# Nanobody substitutions against ribosomal silencing factor RsfS

The target is ribosomal silencing factor RsfS from unclassified Candidatus Melainabacteria.

Target sequence: MGLNDLDFAFIAANAANEKKGENILLLDVSKLTVISDYFLIVTAKSIPQIEAISKHIEETLLKLNYKMISKEGFVGSNWIVLDFGNLIVHIMSEKERNYYKLERFWSNGIIIDKKKWEKAS

Starting nanobody, numbered sequentially along the chain: EVQLQASGGGLVQPGGSLRLSCAASGITISSYAMSWYRQAPGKQREVVATIFLNGDTYYQDSVEGRFTISRDMAKNTVYLQMNSLKPEDTAVYFCNAKDIILLKANYWGQGTQVTVSS

Modelled complex:
């Protein structure tokens, strides 16, 4: 399979979109940090939706043999992180998203426009 | 071992000032979102102020303009300067360090009591 990490990031963003994730932001941070190459940040309206988005992304990427290293979330938290190595996915409630504003920490990263990652339907 | 040592609480009259300190060991504070929380009797713990990795700050509406969070990287210490204190600020104050990149860590310090009464 000739898929690279950017391809998997696009697939993850589309999987989030399929589960009605909001304010979906994909960032190329490969020139800013060694932690990862891509950050995907997604807003969800409820805890069940956070879980649905998380599960859908995980299952979609598993079918393509893209290995998940870890899944993190705090007890009672409206925030899940999926770590795929070169792709980190944050799925957050609106409250957590607005408080932490993670995109501000990566403001020198390259925003990958929705037009580039969104599948035509 | 990670430790967050909070200090600087006490009894103060309304309108007075206090400075809380949170000395960290076992972590580098610039790698974490560093926060002060407070908990009044019978109430849930609530965030008061946060200083983020890049130095940006956040304040709860009720304390904005009166409280200032800051940090000293050389001392690995976070501060909360509390001015114009009101009885409603009475609470136990806690220091917190949270990994907001991977969510692998969330550390809490021991509380320090702040009491504002005449």
């Amino acid at each position: 399979m000739g898929l690279n990490d950017l391809d998997f990031a696009f697939i993850a963003a589309n999987a989030a979109n399929e589960k009605k994730g909001e304010n979906i932001l994909l960032l190329d941070v490969s020139k800013l940090t060694v932690i990862s190459d891509y950050f995907l940040i997604v807003t969800a309206k409820s805890i069940p939706q956070i879980e649905a988005i998380s599960k859908h992304i995980e299952e979609t990427l598993l079918k393509l043999n893209y290995k998940m290293i870890s899944k993190e979330g705090f007890v009672g938290s409206n925030w899940i992180v999926l770590d795929f190595g070169n792709l980190i996915v944050h799925i957050m409630s609106e409250k957590e998203r607005n408080y932490y504003k993670l995109e501000r920490f990566w403001s020198n990263g390259i925003i990958i426009d929705k037009k580039k990652w969104e599948k035509a339907s | 071992e990670v430790q967050l040592q909070a200090s600087g609480g006490g009894l103060v009259q309304p309108g007075g000032s206090l400075r809380l300190s949170c000395a960290a060991s076992g972590i580098t504070i610039s790698s974490y979102a560093m926060s002060w929380y407070r908990q009044a009797p019978g109430k849930q713990r609530e965030v008061v102020a946060t200083i983020f990795l890049n130095g940006d700050t956040y304040y709860q509406d009720s304390v904005e303009g009166r409280f200032t969070i800051s940090r000293d990287m050389a001392k690995n210490t976070v501060y909360l300067q509390m001015n114009s204190l009101k009885p409603e600020d009475t609470a136990v104050y806690f220091c917190n360090a949270k990994d907001i990149i991977l969510l692998k860590a969330n550390y809490w310090g021991q509380g320090t009591q702040v009491t504002v009464s005449s």

All structures and binding changes described here are computational predictions, unconfirmed by measurement.

## 1. Ala105→Ile

Computationally, the binder carrying Ala105→Ile in CDR3 binds far less favorably than the starting design, which serves as the reference until a step improves on it. Ala105 makes no lasting contact with the target, yet with isoleucine the complex cannot be modelled reliably. The bulky, β-branched side chain may disturb the loop's shape, though no direct contact explains the loss.

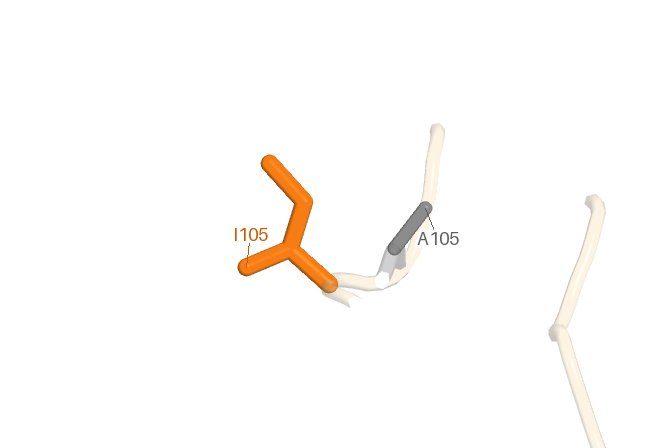
Ala105→Ile, with the old side chain in gray and the new one in orange; target residues, blue in close-ups, are too distant to appear here. Throughout, dashed lines are the polar contacts of just the one model drawn; the discussion ignores those that don't recur across predictions.

## 2. Asn106→His

Versus the reference, the Asn106→His variant is predicted to be the weaker binder, and it is dropped. Neither residue at this CDR3 position engages the target steadily. Elsewhere, binder Lys98 gains packing against target Trp79, while binder Thr50 loses its packing against target Tyr99, so the cost is probably indirect.

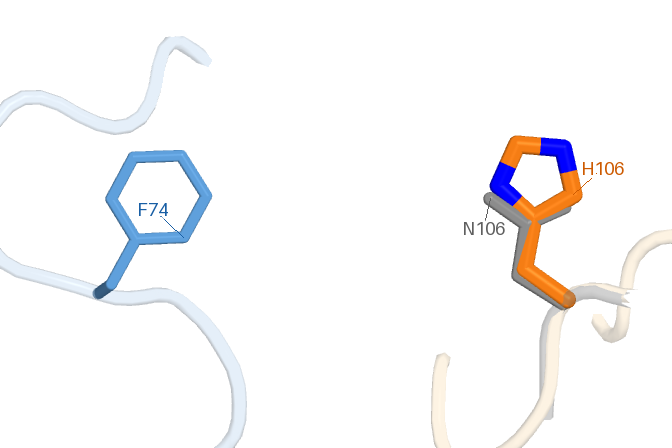
Asn106→His beside target Phe74.

## 3. Ser35→Lys, Tyr58→Gly and Ile100→Gln

After Ser35→Lys, Tyr58→Gly and Ile100→Gln, predicted binding is sharply reduced, and the reference stands. Originally, Ser35 in CDR1 has no stable target contact, Tyr58 in CDR2 rests on target Tyr99, and Ile100 in CDR3 sits among target Trp79, Tyr100, Leu102 and Phe105.

The variant has no dependable bound arrangement. Removing an aromatic ring, placing an amide in a hydrophobic cluster and adding a long charged side chain could each hurt, but their effects cannot be separated.

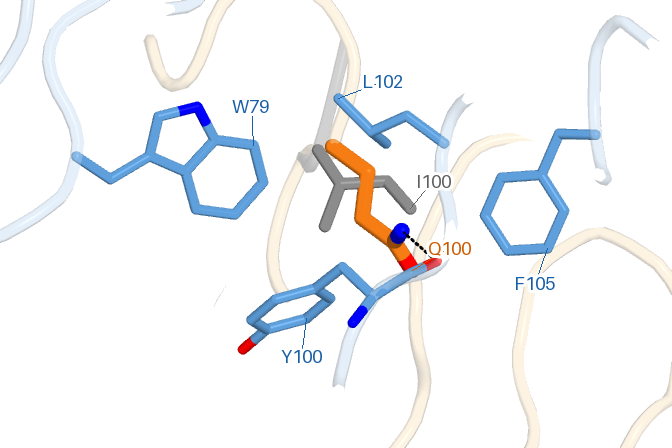
Ile100→Gln among target Trp79, Tyr100, Leu102 and Phe105.

## 4. Leu103→Tyr

With Leu103→Tyr, modelled affinity is severely compromised, so the reference keeps leucine. This CDR3 residue lies against Trp79 and Val81 on a target strand. With tyrosine, the binder's placement becomes uncertain, suggesting that the site accommodates a rigid, hydroxyl-bearing ring poorly.

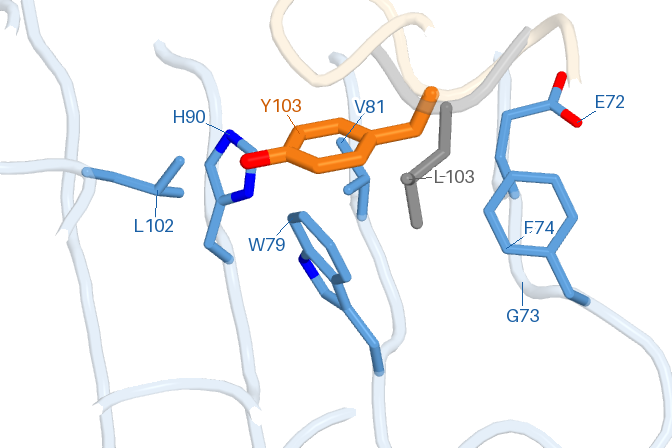
Leu103→Tyr laid onto the reference pose, with target residues including Glu72, Trp79 and Val81.

## 5. Leu103→Val

Leu103→Val is computed to be unfavorable relative to the reference and is not kept. Valine still touches target Trp79 and Val81, but binder Val47 and Thr50 stop packing against target Tyr99, and binder Lys104 loses its salt bridge to target Glu72. The shorter side chain may reach its partners only by shifting the binder at the expense of other contacts.

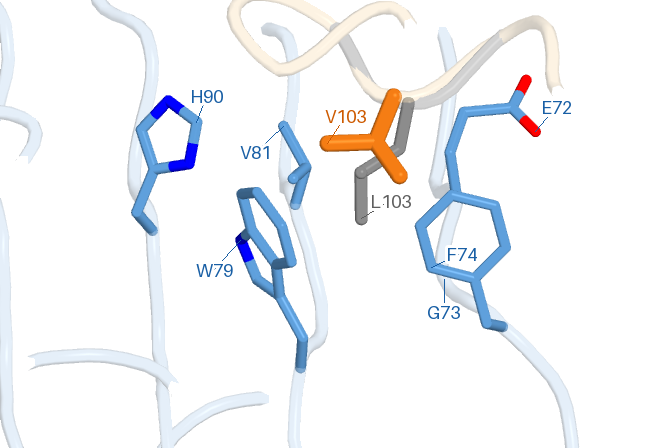
Leu103→Val with target residues including Trp79, Val81 and His90.

## 6. Ile101→Leu

Computationally, the binder carrying Ile101→Leu in CDR3 binds comparably to the reference, which is retained. Leucine preserves the hydrogen bond from its backbone to target His90 and the packing against target Trp106. It gives up target Ile35 and Phe39, and binder Val47 loses contact with target Tyr99. The preserved interactions may be the more important ones here.

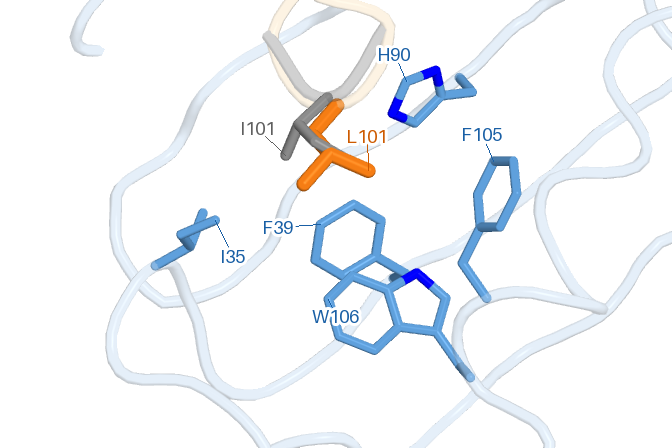
Ile101→Leu with target Ile35, Phe39, His90, Phe105 and Trp106.

## 7. Tyr58→Asn

Versus the reference, the Tyr58→Asn variant is expected to be the stronger binder, and it becomes the new reference. The CDR2 tyrosine simply leans on Tyr99 in a target helix. Asparagine keeps that contact and adds a hydrogen bond to the same residue's backbone, while the backbone of binder Thr50 also gains a bond to target Tyr99. A compact amide seems to suit this spot because it can pair with an exposed main-chain group.

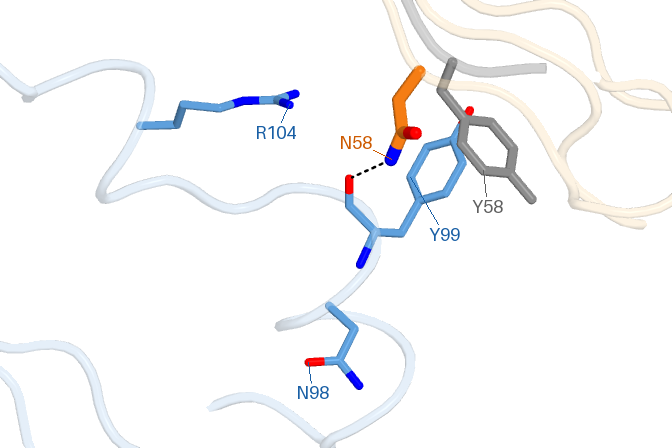
Tyr58→Asn near target Asn98, Tyr99 and Arg104.

## 8. Leu102→Phe

Predicted binding after Leu102→Phe is essentially unchanged, and the reference keeps leucine. In CDR3, binder Leu102 touches only target Ile88, whereas the larger ring also reaches target Ile35 and Asp83. There appears to be room for an aromatic group, but the wider contact brings no clear gain in this step.

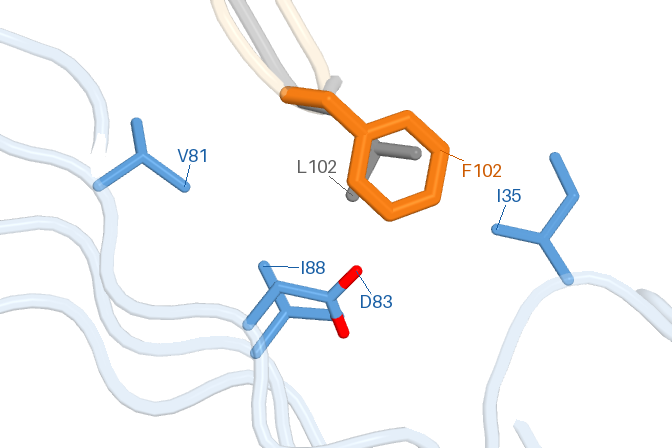
Leu102→Phe with target Ile35, Val81, Asp83 and Ile88.

## 9. Tyr59→His

Modelled affinity with Tyr59→His is about the same as for the reference, so the substitution is not adopted. Although it neighbors binder Asn58 in CDR2, neither ring holds a contact with the target, which probably explains the tolerance.

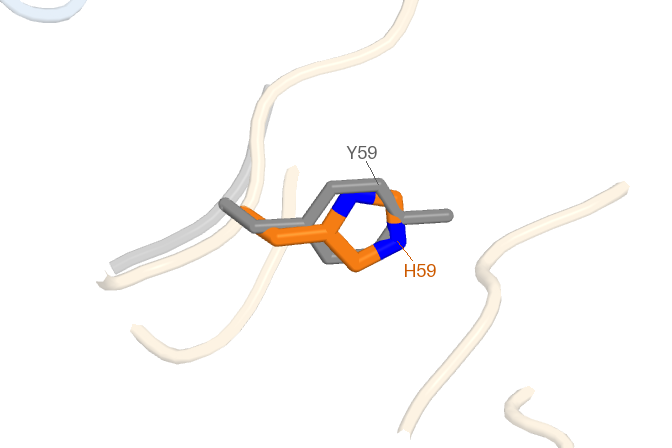
Tyr59→His, with no target residue near enough to draw.

## 10. Asp56→Glu

Asp56→Glu has no appreciable computed effect on binding, and the reference stays. In this comparison, the CDR2 aspartate only grazes target Arg104, and glutamate does the same. The negative charge is conserved, and the extra methylene produces no firmer pairing.

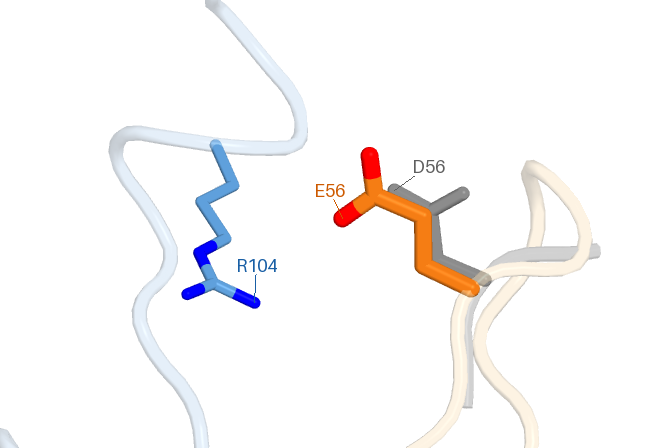
Asp56→Glu near target Arg104.

## 11. Leu53→Met

Computationally, the binder carrying Leu53→Met binds more favorably than the reference and replaces it, so Met53 and Asn58 both go forward. Leucine at this CDR2 position hardly reaches Phe105 on a target helix, while methionine settles against it. The longer, flexible chain and its polarizable sulfur plausibly make a better partner for the aromatic ring.

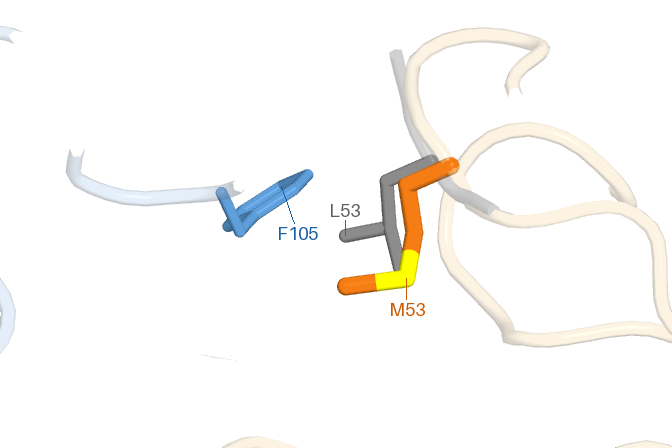
Leu53→Met beside target Phe105.

## 12. Phe52→Met, Met53→Lys and Asn58→Lys

Versus the reference, the variant with Phe52→Met, Met53→Lys and Asn58→Lys in CDR2 is predicted to be a much weaker binder and is discarded. Met52 keeps the phenylalanine's contact with target Tyr100 and adds target Phe105, but Lys53 loses the packing that methionine had on that ring.

Binder Lys58 touches target Tyr99 and Tyr100 and still bonds to the former through its own backbone. However, it lacks the asparagine's bond to the target backbone and brings a positive charge close to target Arg104. Repulsion and lost interactions may together outweigh new contacts from binder Lys98 and Leu103 to target Phe74, although no single substitution can be blamed.

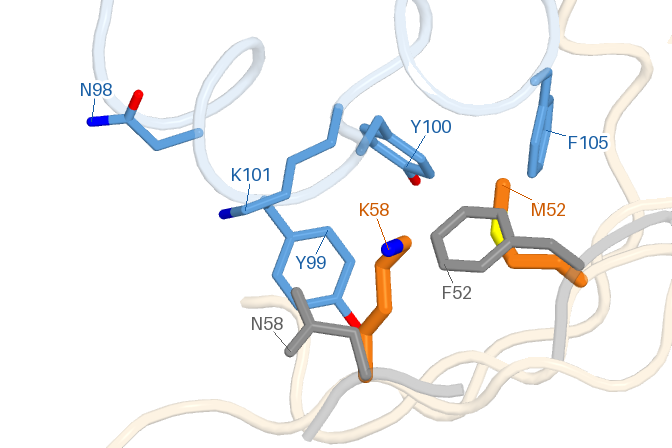
Asn58→Lys and Phe52→Met with target Asn98, Tyr99, Tyr100, Lys101 and Phe105.

## 13. Leu103→Arg

Predicted binding after Leu103→Arg is reduced, leaving the reference in place. Like leucine in this comparison, arginine lies against target Glu72, Trp79 and Val81. It adds a hydrogen bond to the backbone of target Trp79, and binder Asp56 gains a salt bridge to target Arg104. These gains do not explain the decline; one possibility is the cost of partly burying a charge on a largely hydrophobic patch.

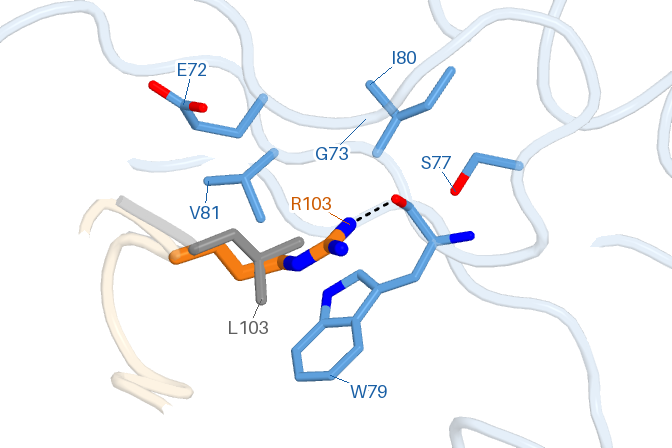
Leu103→Arg with target residues including Glu72, Trp79 and Val81.

## 14. Ile100→Leu

With Ile100→Leu, modelled affinity is compromised, and the reference keeps isoleucine. Both isomers contact target Trp79, Tyr100 and Leu102, and the binder's own Leu102 gains a contact with target Asp83. Since no partner is lost, the difference may lie in how closely isoleucine's β-branched shape fits the cluster.

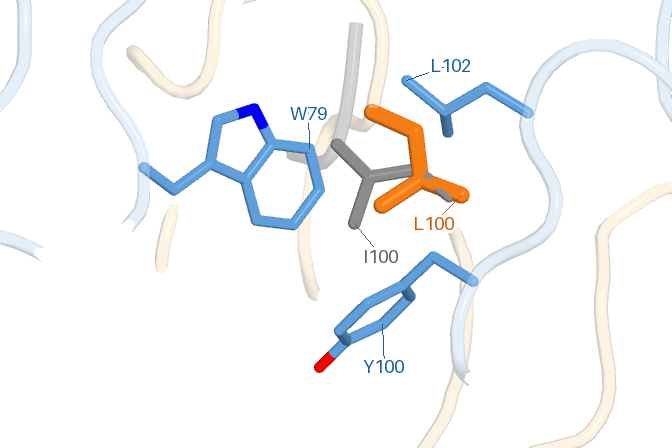
Ile100→Leu among target Trp79, Tyr100 and Leu102.

## 15. Ile29→Val

Ile29→Val is computed to be neutral for binding, and the reference is unchanged. This CDR1 position has no persistent target contact with either residue, so trimming one carbon appears to matter little.

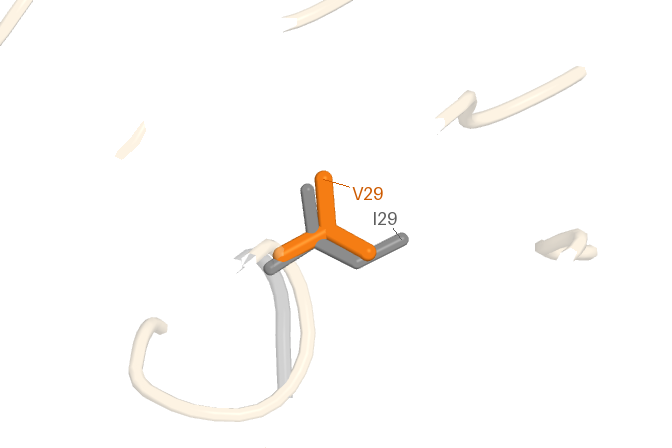
Ile29→Val, with no target residue close enough to show.

## 16. Leu102→Ile

Computationally, the binder carrying Leu102→Ile binds less favorably than the reference and is set aside. Both side chains meet target Ile88, so the contacts offer no explanation. Because phenylalanine is tolerated in step 8, branching next to the backbone is a likelier problem than size.

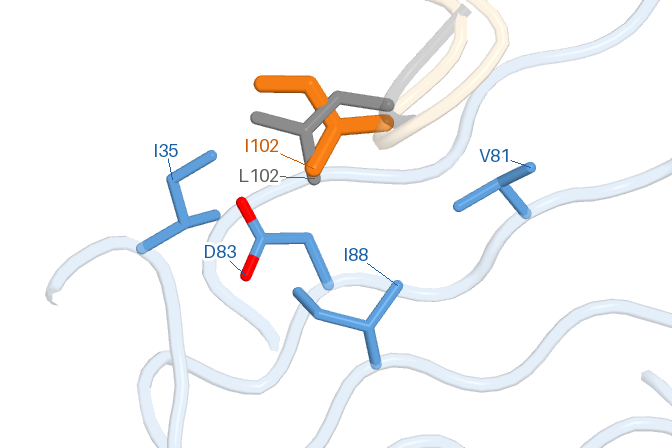
Leu102→Ile with target Ile35, Val81, Asp83 and Ile88.

## 17. Ile29→Val, Thr50→Gly and Leu102→Phe

Versus the reference, the variant with Ile29→Val, Thr50→Gly and Leu102→Phe is expected to be the stronger binder, and all three substitutions enter the reference. Val29 stays out of contact, and Phe102 again extends from target Ile88 to target Ile35 and Asp83.

In CDR2, Gly50 gives up threonine's packing and side-chain hydrogen bond with target Tyr99 but keeps its backbone bond. Binder Ser35 and the backbone of binder Ala49 now bond to that tyrosine, while the backbone of binder Asn58 no longer does. Binder Ala33 also comes against target Tyr100.

Removing the threonine side chain may let the target's tyrosines sit closer. The other two substitutions are neutral alone in steps 8 and 15, but Thr50→Gly is not tested separately, so the gain belongs to the combination.

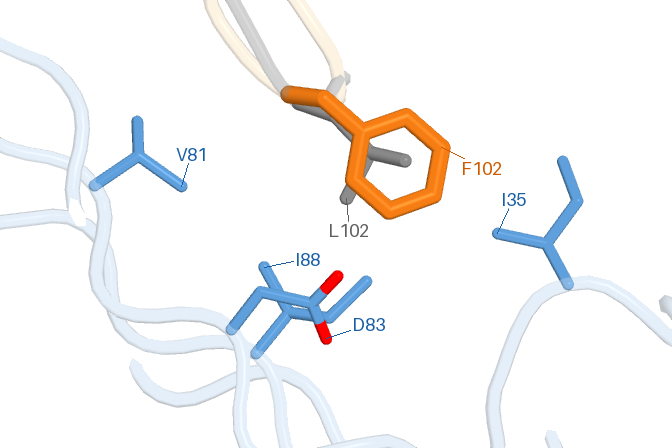
Leu102→Phe in the combined variant, with target Ile35, Val81, Asp83 and Ile88.

## 18. Ile100→Pro

Predicted binding after Ile100→Pro is greatly reduced, and the reference holds. Proline still meets target Trp79, Tyr100 and Phe105 but no longer reaches target Leu102. It probably fills the cluster less completely, and its constrained backbone, which lacks an amide hydrogen, may also strain CDR3.

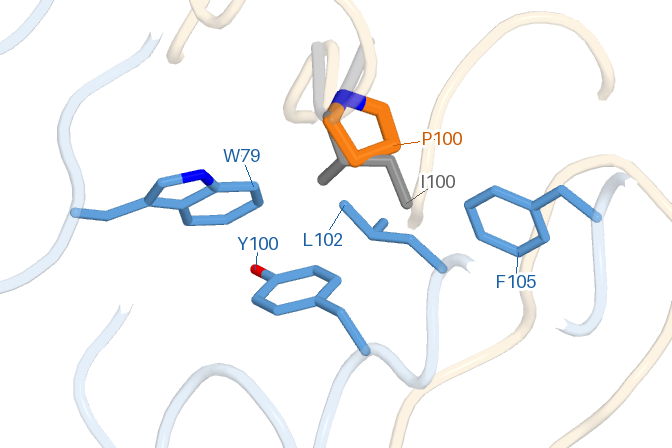
Ile100→Pro among target Trp79, Tyr100, Leu102 and Phe105.

## 19. Leu103→Phe

With Leu103→Phe, modelled affinity falls far below that of the reference, and the substitution is rejected. The ring keeps leucine's contacts with target Trp79 and Val81 and spreads onto target Glu72 and Gly73. Meanwhile, binder Lys98 trades its hydrogen bond to target Tyr100 for simple packing. Together with step 4, this suggests that an aromatic ring crowds the site even without a hydroxyl.

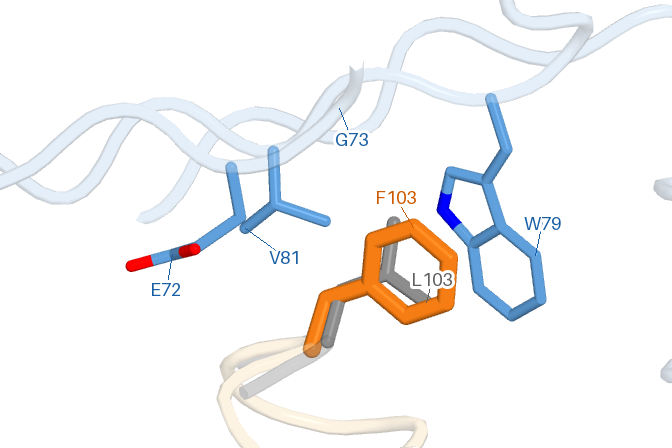
Leu103→Phe with target Glu72, Gly73, Trp79 and Val81.

## Final design

The best design is the reference from step 17, carrying Ile29→Val, Thr50→Gly, Leu53→Met, Tyr58→Asn and Leu102→Phe. It is predicted to bind far better than the starting nanobody, and its interface is modelled with confidence.

Final sequence: EVQLQASGGGLVQPGGSLRLSCAASGITVSSYAMSWYRQAPGKQREVVAGIFMNGDTNYQDSVEGRFTISRDMAKNTVYLQMNSLKPEDTAVYFCNAKDIIFLKANYWGQGTQVTVSS

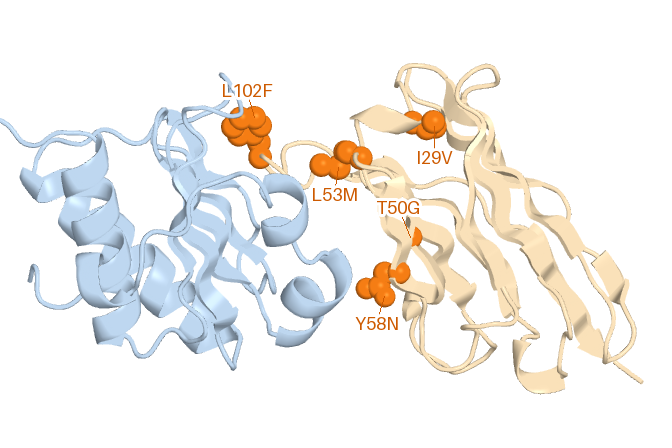
The final complex, with the target in pale blue, the binder in pale orange and the side chains that differ from the start as orange spheres.

## What RsfS wants from a binder

The predictions favor a hydrophobic CDR3 with closely matched shapes. Binder position 100 prefers isoleucine for the cluster of target Trp79, Tyr100, Leu102 and Phe105. Binder position 103 prefers leucine against target Trp79 and Val81. There is more freedom at binder position 101, where isoleucine and leucine both keep the backbone bond to target His90, and at 102, which accepts leucine or phenylalanine. On either side, binder Lys98 bonds to target Tyr100, and binder Lys104 pairs with target Ser70 and Glu72, though neither lysine is varied.

Against the target's helical surface, the predictions favor methionine at binder position 53 to reach target Phe105, and asparagine at 58 to bond to the backbone of target Tyr99. Glycine at binder position 50 is favored in combination with Val29 and Phe102, and either acidic residue serves at 56, near target Arg104.

On the binder, the predictions argue against aromatic residues, valine or arginine at 103, leucine or proline at 100, isoleucine at 102 or 105, and histidine at 106. Combinations that replace hydrophobic contacts with polar residues, or put lysine near target Arg104, also fare poorly. Additional contacts alone do not ensure better predicted binding, and side-chain fit appears to matter more.